Substitutions in an antibody Fv designed against FlgC

The target was the flagellar basal-body rod protein FlgC from Planctomycetota.

Target sequence, possibly a single domain: MDPIEISAAGLRAQRARMDLIAANLANGDTTSARTEVRDGEVRHVPFRRKLAVLLEGAGGLPVVTVVEDRSEFRAESRPGHPHASAAGTVLFPNVDPMVEMVDMMAASRAYEANLTAVEVAKSMHQSALRILG

Starting Fv, with heavy and light chains each numbered sequentially: VH: DVQLQESGPSLVKPSQTLSLTCSVTGDSIKNNLWSWIRKFPGNRLEYMGYVFGKFNKEYNPSLKSRISITRDTSKNQYYLDLNSVTTEDTATYYCANPISDYWGQGTLVTVSA VL: DIVLTQSPATLSVTPGNSVSLSCRASQSVSYLLHWYQQKSHESPRLLIKAADIRDSGIPSRFSGSGSGTDFTLSINSVETEDFGMYFCQQGYNSGFTFGGGTKLEIK

Backbone model:
Amino acid sequence: MDPIEISAAGLRAQRARMDLIAANLANGDTTSARTEVRDGEVRHVPFRRKLAVLLEGAGGLPVVTVVEDRSEFRAESRPGHPHASAAGTVLFPNVDPMVEMVDMMAASRAYEANLTAVEVAKSMHQSALRILG
Amino acid sequence: DVQLQESGPSLVKPSQTLSLTCSVTGDSIKNNLWSWIRKFPGNRLEYMGYVFGKFNKEYNPSLKSRISITRDTSKNQYYLDLNSVTTEDTATYYCANPISDYWGQGTLVTVSA
Amino acid sequence: DIVLTQSPATLSVTPGNSVSLSCRASQSVSYLLHWYQQKSHESPRLLIKAADIRDSGIPSRFSGSGSGTDFTLSINSVETEDFGMYFCQQGYNSGFTFGGGTKLEIK
Repeated sequence: MDPIEISAAGLRAQRARMDLIAANLANGDTTSARTEVRDGEVRHVPFRRKLAVLLEGAGGLPVVTVVEDRSEFRAESRPGHPHASAAGTVLFPNVDPMVEMVDMMAASRAYEANLTAVEVAKSMHQSALRILG
Repeated sequence: DVQLQESGPSLVKPSQTLSLTCSVTGDSIKNNLWSWIRKFPGNRLEYMGYVFGKFNKEYNPSLKSRISITRDTSKNQYYLDLNSVTTEDTATYYCANPISDYWGQGTLVTVSA
Repeated sequence: DIVLTQSPATLSVTPGNSVSLSCRASQSVSYLLHWYQQKSHESPRLLIKAADIRDSGIPSRFSGSGSGTDFTLSINSVETEDFGMYFCQQGYNSGFTFGGGTKLEIK
């Protein structure tokens, strides 16, 4: 496996991770991502937090897959809200903006580290060619 | 090397529960995503669902009321239970982690009276 | 659910020629689209992950491209061992749906 290809795969994985975190942040107040009919009632289902899982095959290159965070939605009393139940309760996404922001910083740092590794590898390759050449 | 092997009945009567076991060797099932996938006659694949870690599982909505996927980390196995089968559930069933390219050999399950 | 539509359903090709297989998603799946090959009487085999990354050991004649909703698997200079079924799969949303498949067969 070419070292530059490995680092580029890492950049792609971190970019997908950052995009997923950004989607969580953007949907932190999305109280209706879909509707269900249960027992004859229309119920609003909010956006569910998504997790980036890095999976590896025999080749060792990580790939992001998306799974949903199974933690409970946040329930709040907001009578009159357009997505409130008959009892006046609205379900909010299980997204904590502070957690997402911390995760974004970590993913951004990992992205920059991969980018730096690619730049260093290119610079070392170019320097080696000049010495030999 | 990670290997997956399906085991269970090859013939199930309509309305019964189809139960399959996937035995995993070469790695622990604790921290990876483990799936059931089936291939119908006519070569169509259907992703049935997964378990990931201790708490995460999701099922194909078309199967949601009938499917259960569980695991036993002490045996390094995970399981498929599909309730109330019909002849339309006749398929080759694979246990897999597709992204890691781990697949069982597949087991044909026929649902017939 | 995200629906993946593969076209064509069947593709007949003479070995040595190049082909492209299409997978279109009903909504964006970013780059989280994977390609698998399944030959008769075998389990599926991962070819391309994350739109354009060849899995280890996959010949360079296979390549993937696309993002969002439109994806392509290209096979340059098809070999006799390449005939079989090809499936796309999305890893973006729960359900992780497969496309309906494209059968690649000898002309």

All structures and outcomes here were computed, and none was measured in an assay.

(1) Heavy Y50F with heavy S100Y gave a predicted loss against the starting design, the first incumbent. Heavy Y50 in CDR-H2 had rested on target V67, and heavy S100 in CDR-H3 had hydrogen-bonded to the backbone of target E56. The variant could not be placed reliably on the target, so its contacts were unknown. Removing the hydroxyl at 50 or crowding the target loop with a ring at 100 could each have been responsible.

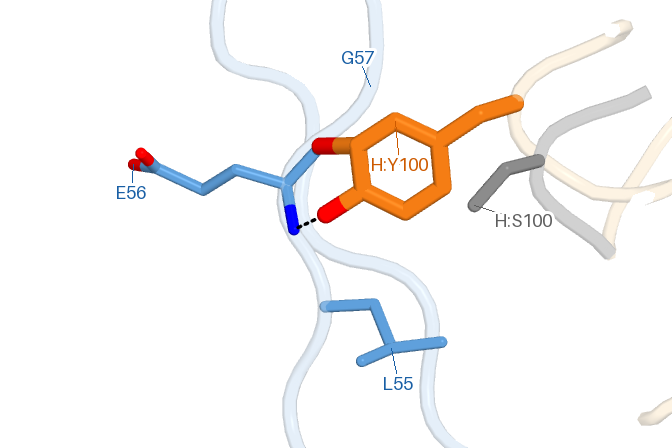
Heavy S100Y near target L55, E56 and G57, with the old side chain in gray, the new one in orange and target residues in blue. Each close-up shows one of several predicted models, with close polar atoms joined by dashes; the description keeps to bonds found in a majority of the models.

(2) The variant carrying heavy F52T and light F96W also scored below the incumbent. Both phenylalanines had lain against valines of the target's strands, heavy F52 in CDR-H2 on V53 and light F96 in CDR-L3 on V66. No dependable binding mode emerged. Threonine may have been too short to cover its valine, or tryptophan too bulky for its site.

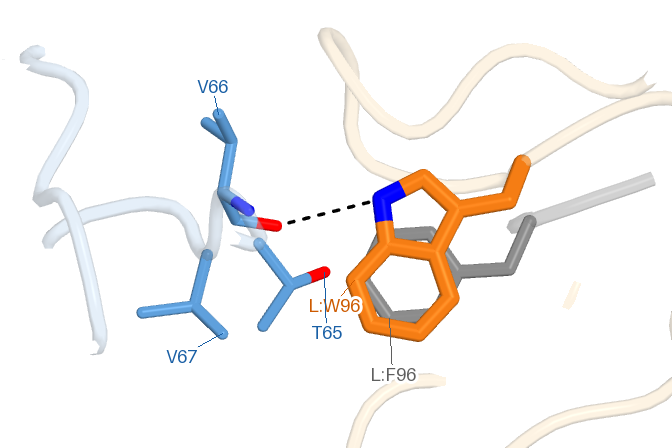
Light F96W with target T65, V66 and V67.

(3) Heavy F52L and heavy S100G together were predicted to impair binding. Leucine kept position 52 hydrophobic but removed the ring that had met target V53, while glycine left no side chain to bond with the target E56 backbone. The modelled complex was too uncertain to show which mattered. The starting design remained the incumbent.

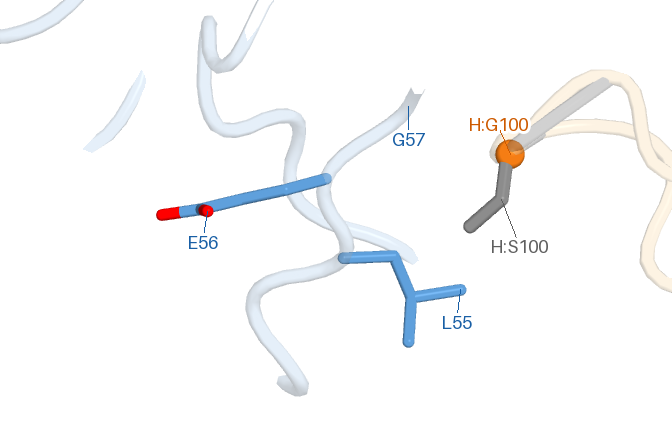
Heavy S100G, laid onto the earlier design's pose, with target L55, E56 and G57.

(4) Heavy K57R combined with light G91S produced a predicted gain. In CDR-H2, heavy K57 had made a backbone hydrogen bond to target R70, whereas arginine only grazed that residue. In CDR-L3, light S91 kept the glycine's backbone-to-backbone bond with target V66 and added hydrogen bonds to target T65. A small hydroxyl suits a threonine on an exposed strand, making serine the likelier contributor, although neither substitution was tested alone. Both were carried forward in the new incumbent.

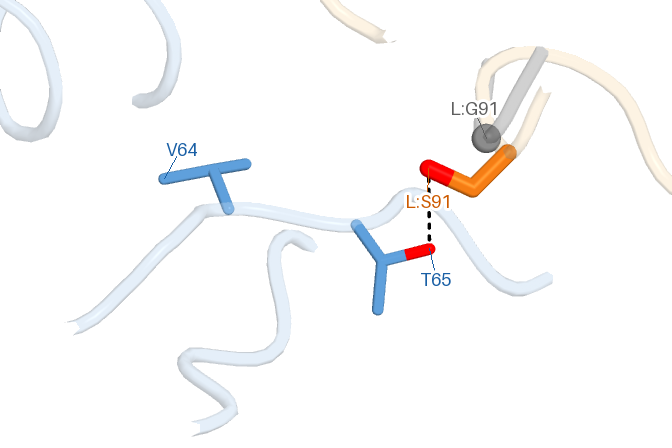
Light G91S with target V64 and T65.

(5) Light S94Y alone was expected to reduce affinity sharply. The serine, in CDR-L3, had sat against target E68, and the tyrosine variant had no trustworthy pose. A large ring probably fitted poorly where a small polar residue had bordered the carboxylate.

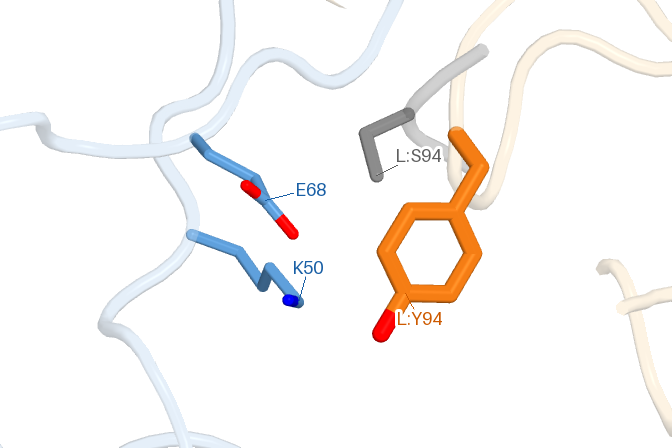
Light S94Y with target K50 and E68.

(6) Predicted binding was greatly reduced by heavy E58N. This CDR-H2 glutamate had formed a salt bridge with target R70 while lying close to the like charge of target E68. The variant's placement was unresolved. Because a neutral amide would remove both the attraction and the repulsion, the result suggested that the salt bridge was worth more than the nearby negative charge cost.

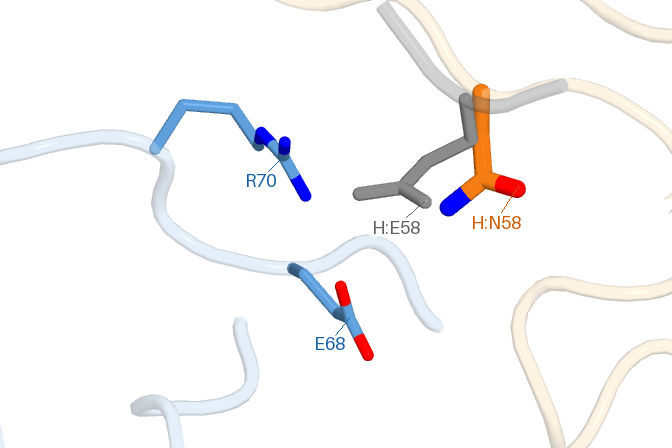
Heavy E58N with target E68 and R70.

(7) A large predicted loss followed heavy N56K with light F96Y. Heavy N56 in CDR-H2 had lain against target R70 and hydrogen-bonded to its backbone, while light F96 made only marginal contact with target T65, V66 and V67 in this incumbent. The new contacts could not be established. Lysine may have forfeited the hydrogen bond and brought a positive charge up to the arginine, but its effect was not separated from that of the tyrosine.

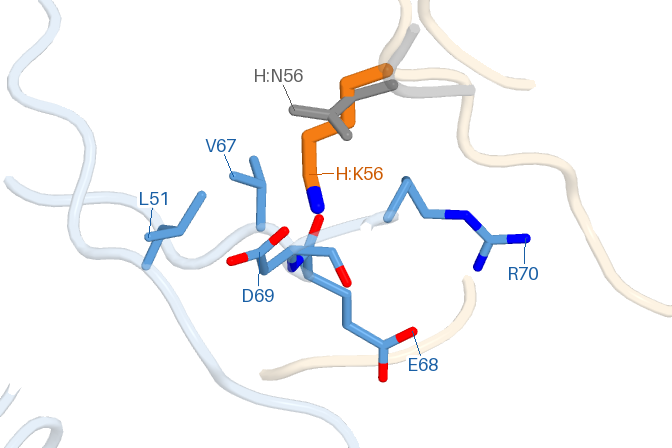
Heavy N56K, laid onto the earlier design's pose, with target L51, V67, E68, D69 and R70.

(8) Heavy R57D with light S94H scored below the incumbent. Heavy R57 had only brushed target R70, and light S94 had been in contact with target E68. The model gave no reliable arrangement for the complex. Aspartate might have been expected to complement the arginine, but any benefit was outweighed or absent. Histidine was the second ring at light 94 to accompany a loss, consistent with limited room there.

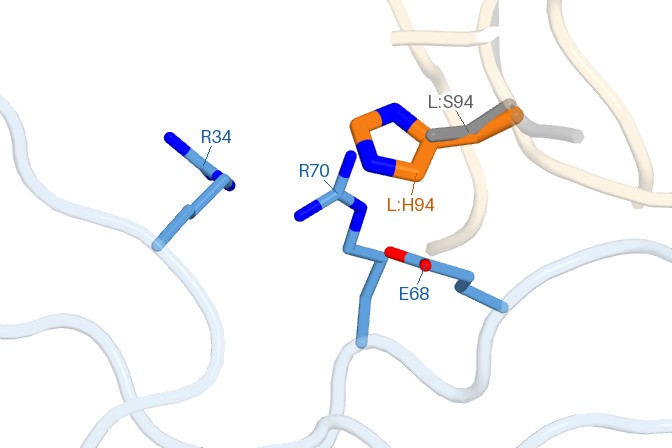
Light S94H with target R34, E68 and R70.

(9) Light A50G and light F96Q were together predicted to impair binding severely. Light A50 in CDR-L2 had touched target V63 and made a backbone hydrogen bond to target R12, and light F96 had skirted the target strand from T65 to V67. With the variant's orientation uncertain, the cause could only be inferred. Glycine removed a methyl group and may have loosened the loop, while glutamine put a flexible polar side chain in place of a ring beside two valines.

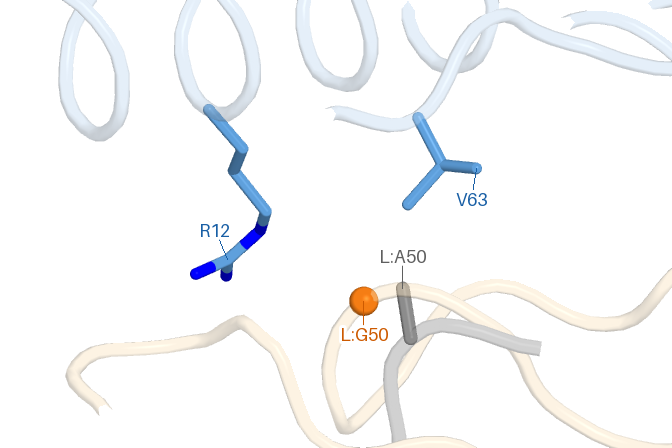
Light A50G with target R12 and V63.

(10) The single substitution light Y92F gave a predicted loss. This CDR-L3 tyrosine had made only slight contact with target V66, and the variant was not docked with confidence. The known contacts did not explain why removing the hydroxyl mattered.

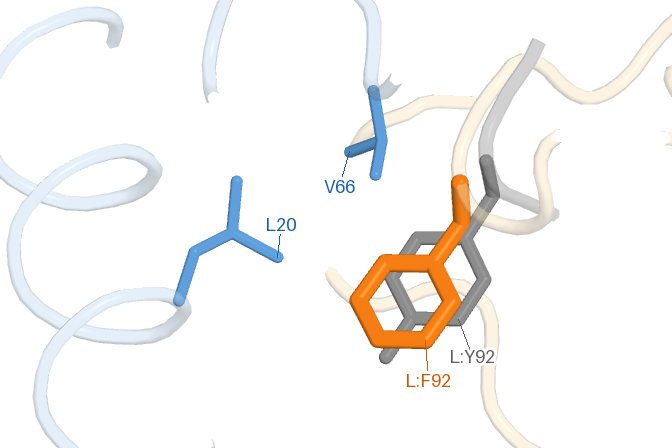
Light Y92F with target L20 and V66.

(11) Heavy S100W paired with light A50G scored far below the incumbent, which was still variant 4. The substitutions replaced the serine bonded to the target E56 backbone and the alanine that met target R12 and V63. No credible pose was obtained. Every replacement of heavy S100, larger or smaller, had now accompanied a predicted loss, as had both uses of light A50G, but none had been made in isolation.

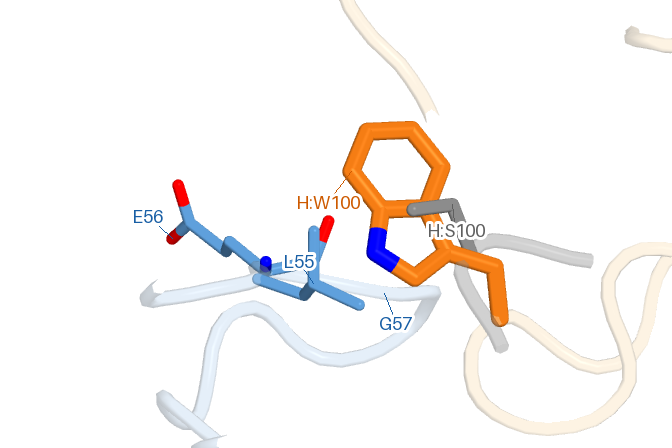
Heavy S100W with target L55, E56 and G57.

(12) Light L32Y was predicted to improve binding. In CDR-L1, leucine had contacted target V64, and tyrosine reached both V64 and V66. Elsewhere, heavy N56 gained contact with target V67, and heavy Y102 with target G57. The gain belonged to this one substitution, probably because a broad ring covered more of the strand's hydrophobic face and let the Fv settle slightly differently. The variant became the incumbent.

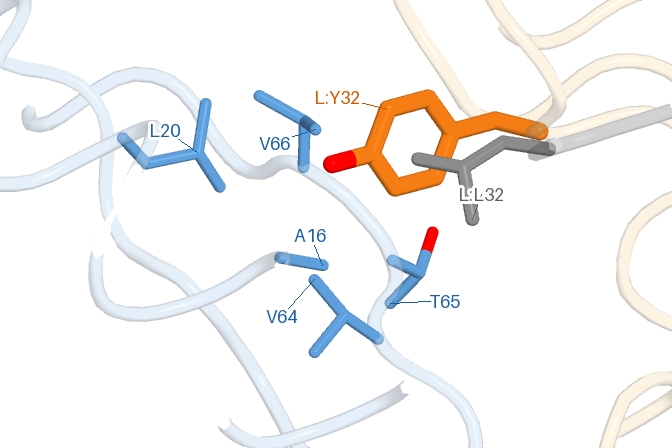
Light L32Y with target A16, L20, V64, T65 and V66.

(13) Heavy F52Y with light F96Y was expected to enhance affinity. Heavy Y52 retained the contact with target V53 and extended to target V67. Light F96 had scarcely reached target T65 and V66, but Y96 packed against V66 and hydrogen-bonded to both T65 and the V66 backbone. Tyrosine seemed suited to strands offering valines alongside polar groups, though the credit could not be divided. Light F96Y had also been in variant 7, so that loss may have reflected heavy N56K or the different background. Both tyrosines were carried forward.

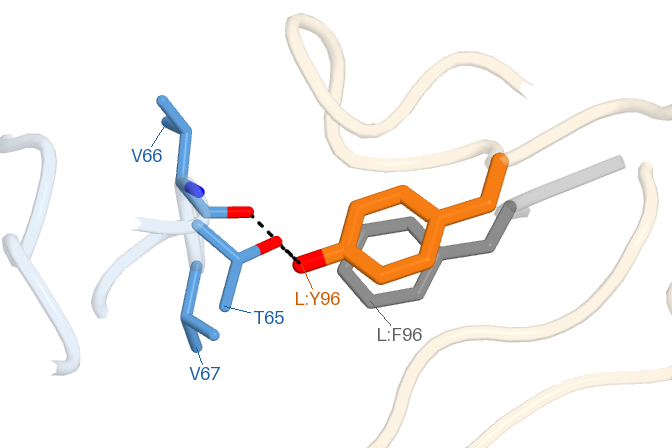
Light F96Y with target T65, V66 and V67.

(14) With heavy E58D and heavy I99W, predicted binding was essentially unchanged. Aspartate kept the salt bridge to target R70 without the close approach to target E68, and tryptophan in CDR-H3 lay on target L55 as isoleucine had. Heavy S100 regained its bond to the target E56 backbone. However, light K49 lost its bond to that backbone, light A50 its contact with target V63, and light Y96 its bond to target T65. These changes may have offset one another, and the incumbent was retained.

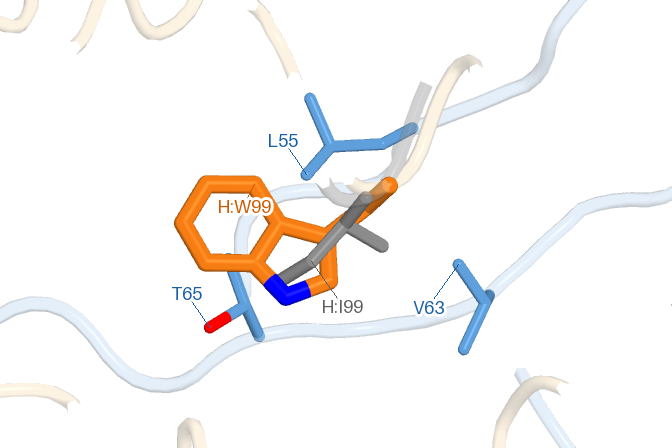
Heavy I99W with target L55, V63 and T65.

The best design overall was variant 13, carrying heavy F52Y and K57R and light L32Y, G91S and F96Y. It scored far above the starting design, and its predicted interface was moderately confident.

Final Fv: VH: DVQLQESGPSLVKPSQTLSLTCSVTGDSIKNNLWSWIRKFPGNRLEYMGYVYGKFNREYNPSLKSRISITRDTSKNQYYLDLNSVTTEDTATYYCANPISDYWGQGTLVTVSA VL: DIVLTQSPATLSVTPGNSVSLSCRASQSVSYYLHWYQQKSHESPRLLIKAADIRDSGIPSRFSGSGSGTDFTLSINSVETEDFGMYFCQQSYNSGYTFGGGTKLEIK

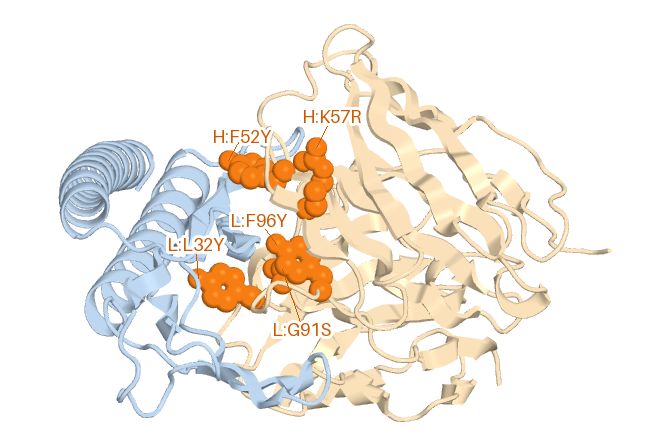
The whole final complex, with the target in pale blue, the binder in pale orange and side chains that differ from the start as orange spheres.

The predictions favored a binder that covered the target's strand valines and hydrogen-bonded along the same surface. Tyrosines at heavy 50 and 52 covered target V53 and V67, and light Y32, the only gain traced to a single substitution, covered V64 and V66. Hydroxyls at light 91 and 96 engaged target T65, with further bonds to the V66 backbone. At heavy 99, target L55 appeared to accept either isoleucine or tryptophan.

Around this core, the models favored an acid at heavy 58 and asparagine at heavy 56 for target R70, and a small polar residue at light 94 for target E68. Light D52 paired with target R12, light A50 touched V63, and the framework residue light K49 bonded to the backbone of E56 and L61. The clearest changes to avoid, each a predicted loss on its own, were neutralizing heavy 58, placing tyrosine at light 94 and removing the hydroxyl of light Y92. Evidence from paired substitutions also argued, less firmly, against non-aromatic residues at heavy 52, lysine at heavy 56, replacement of heavy S100, glycine at light 50, and tryptophan or glutamine at light 96.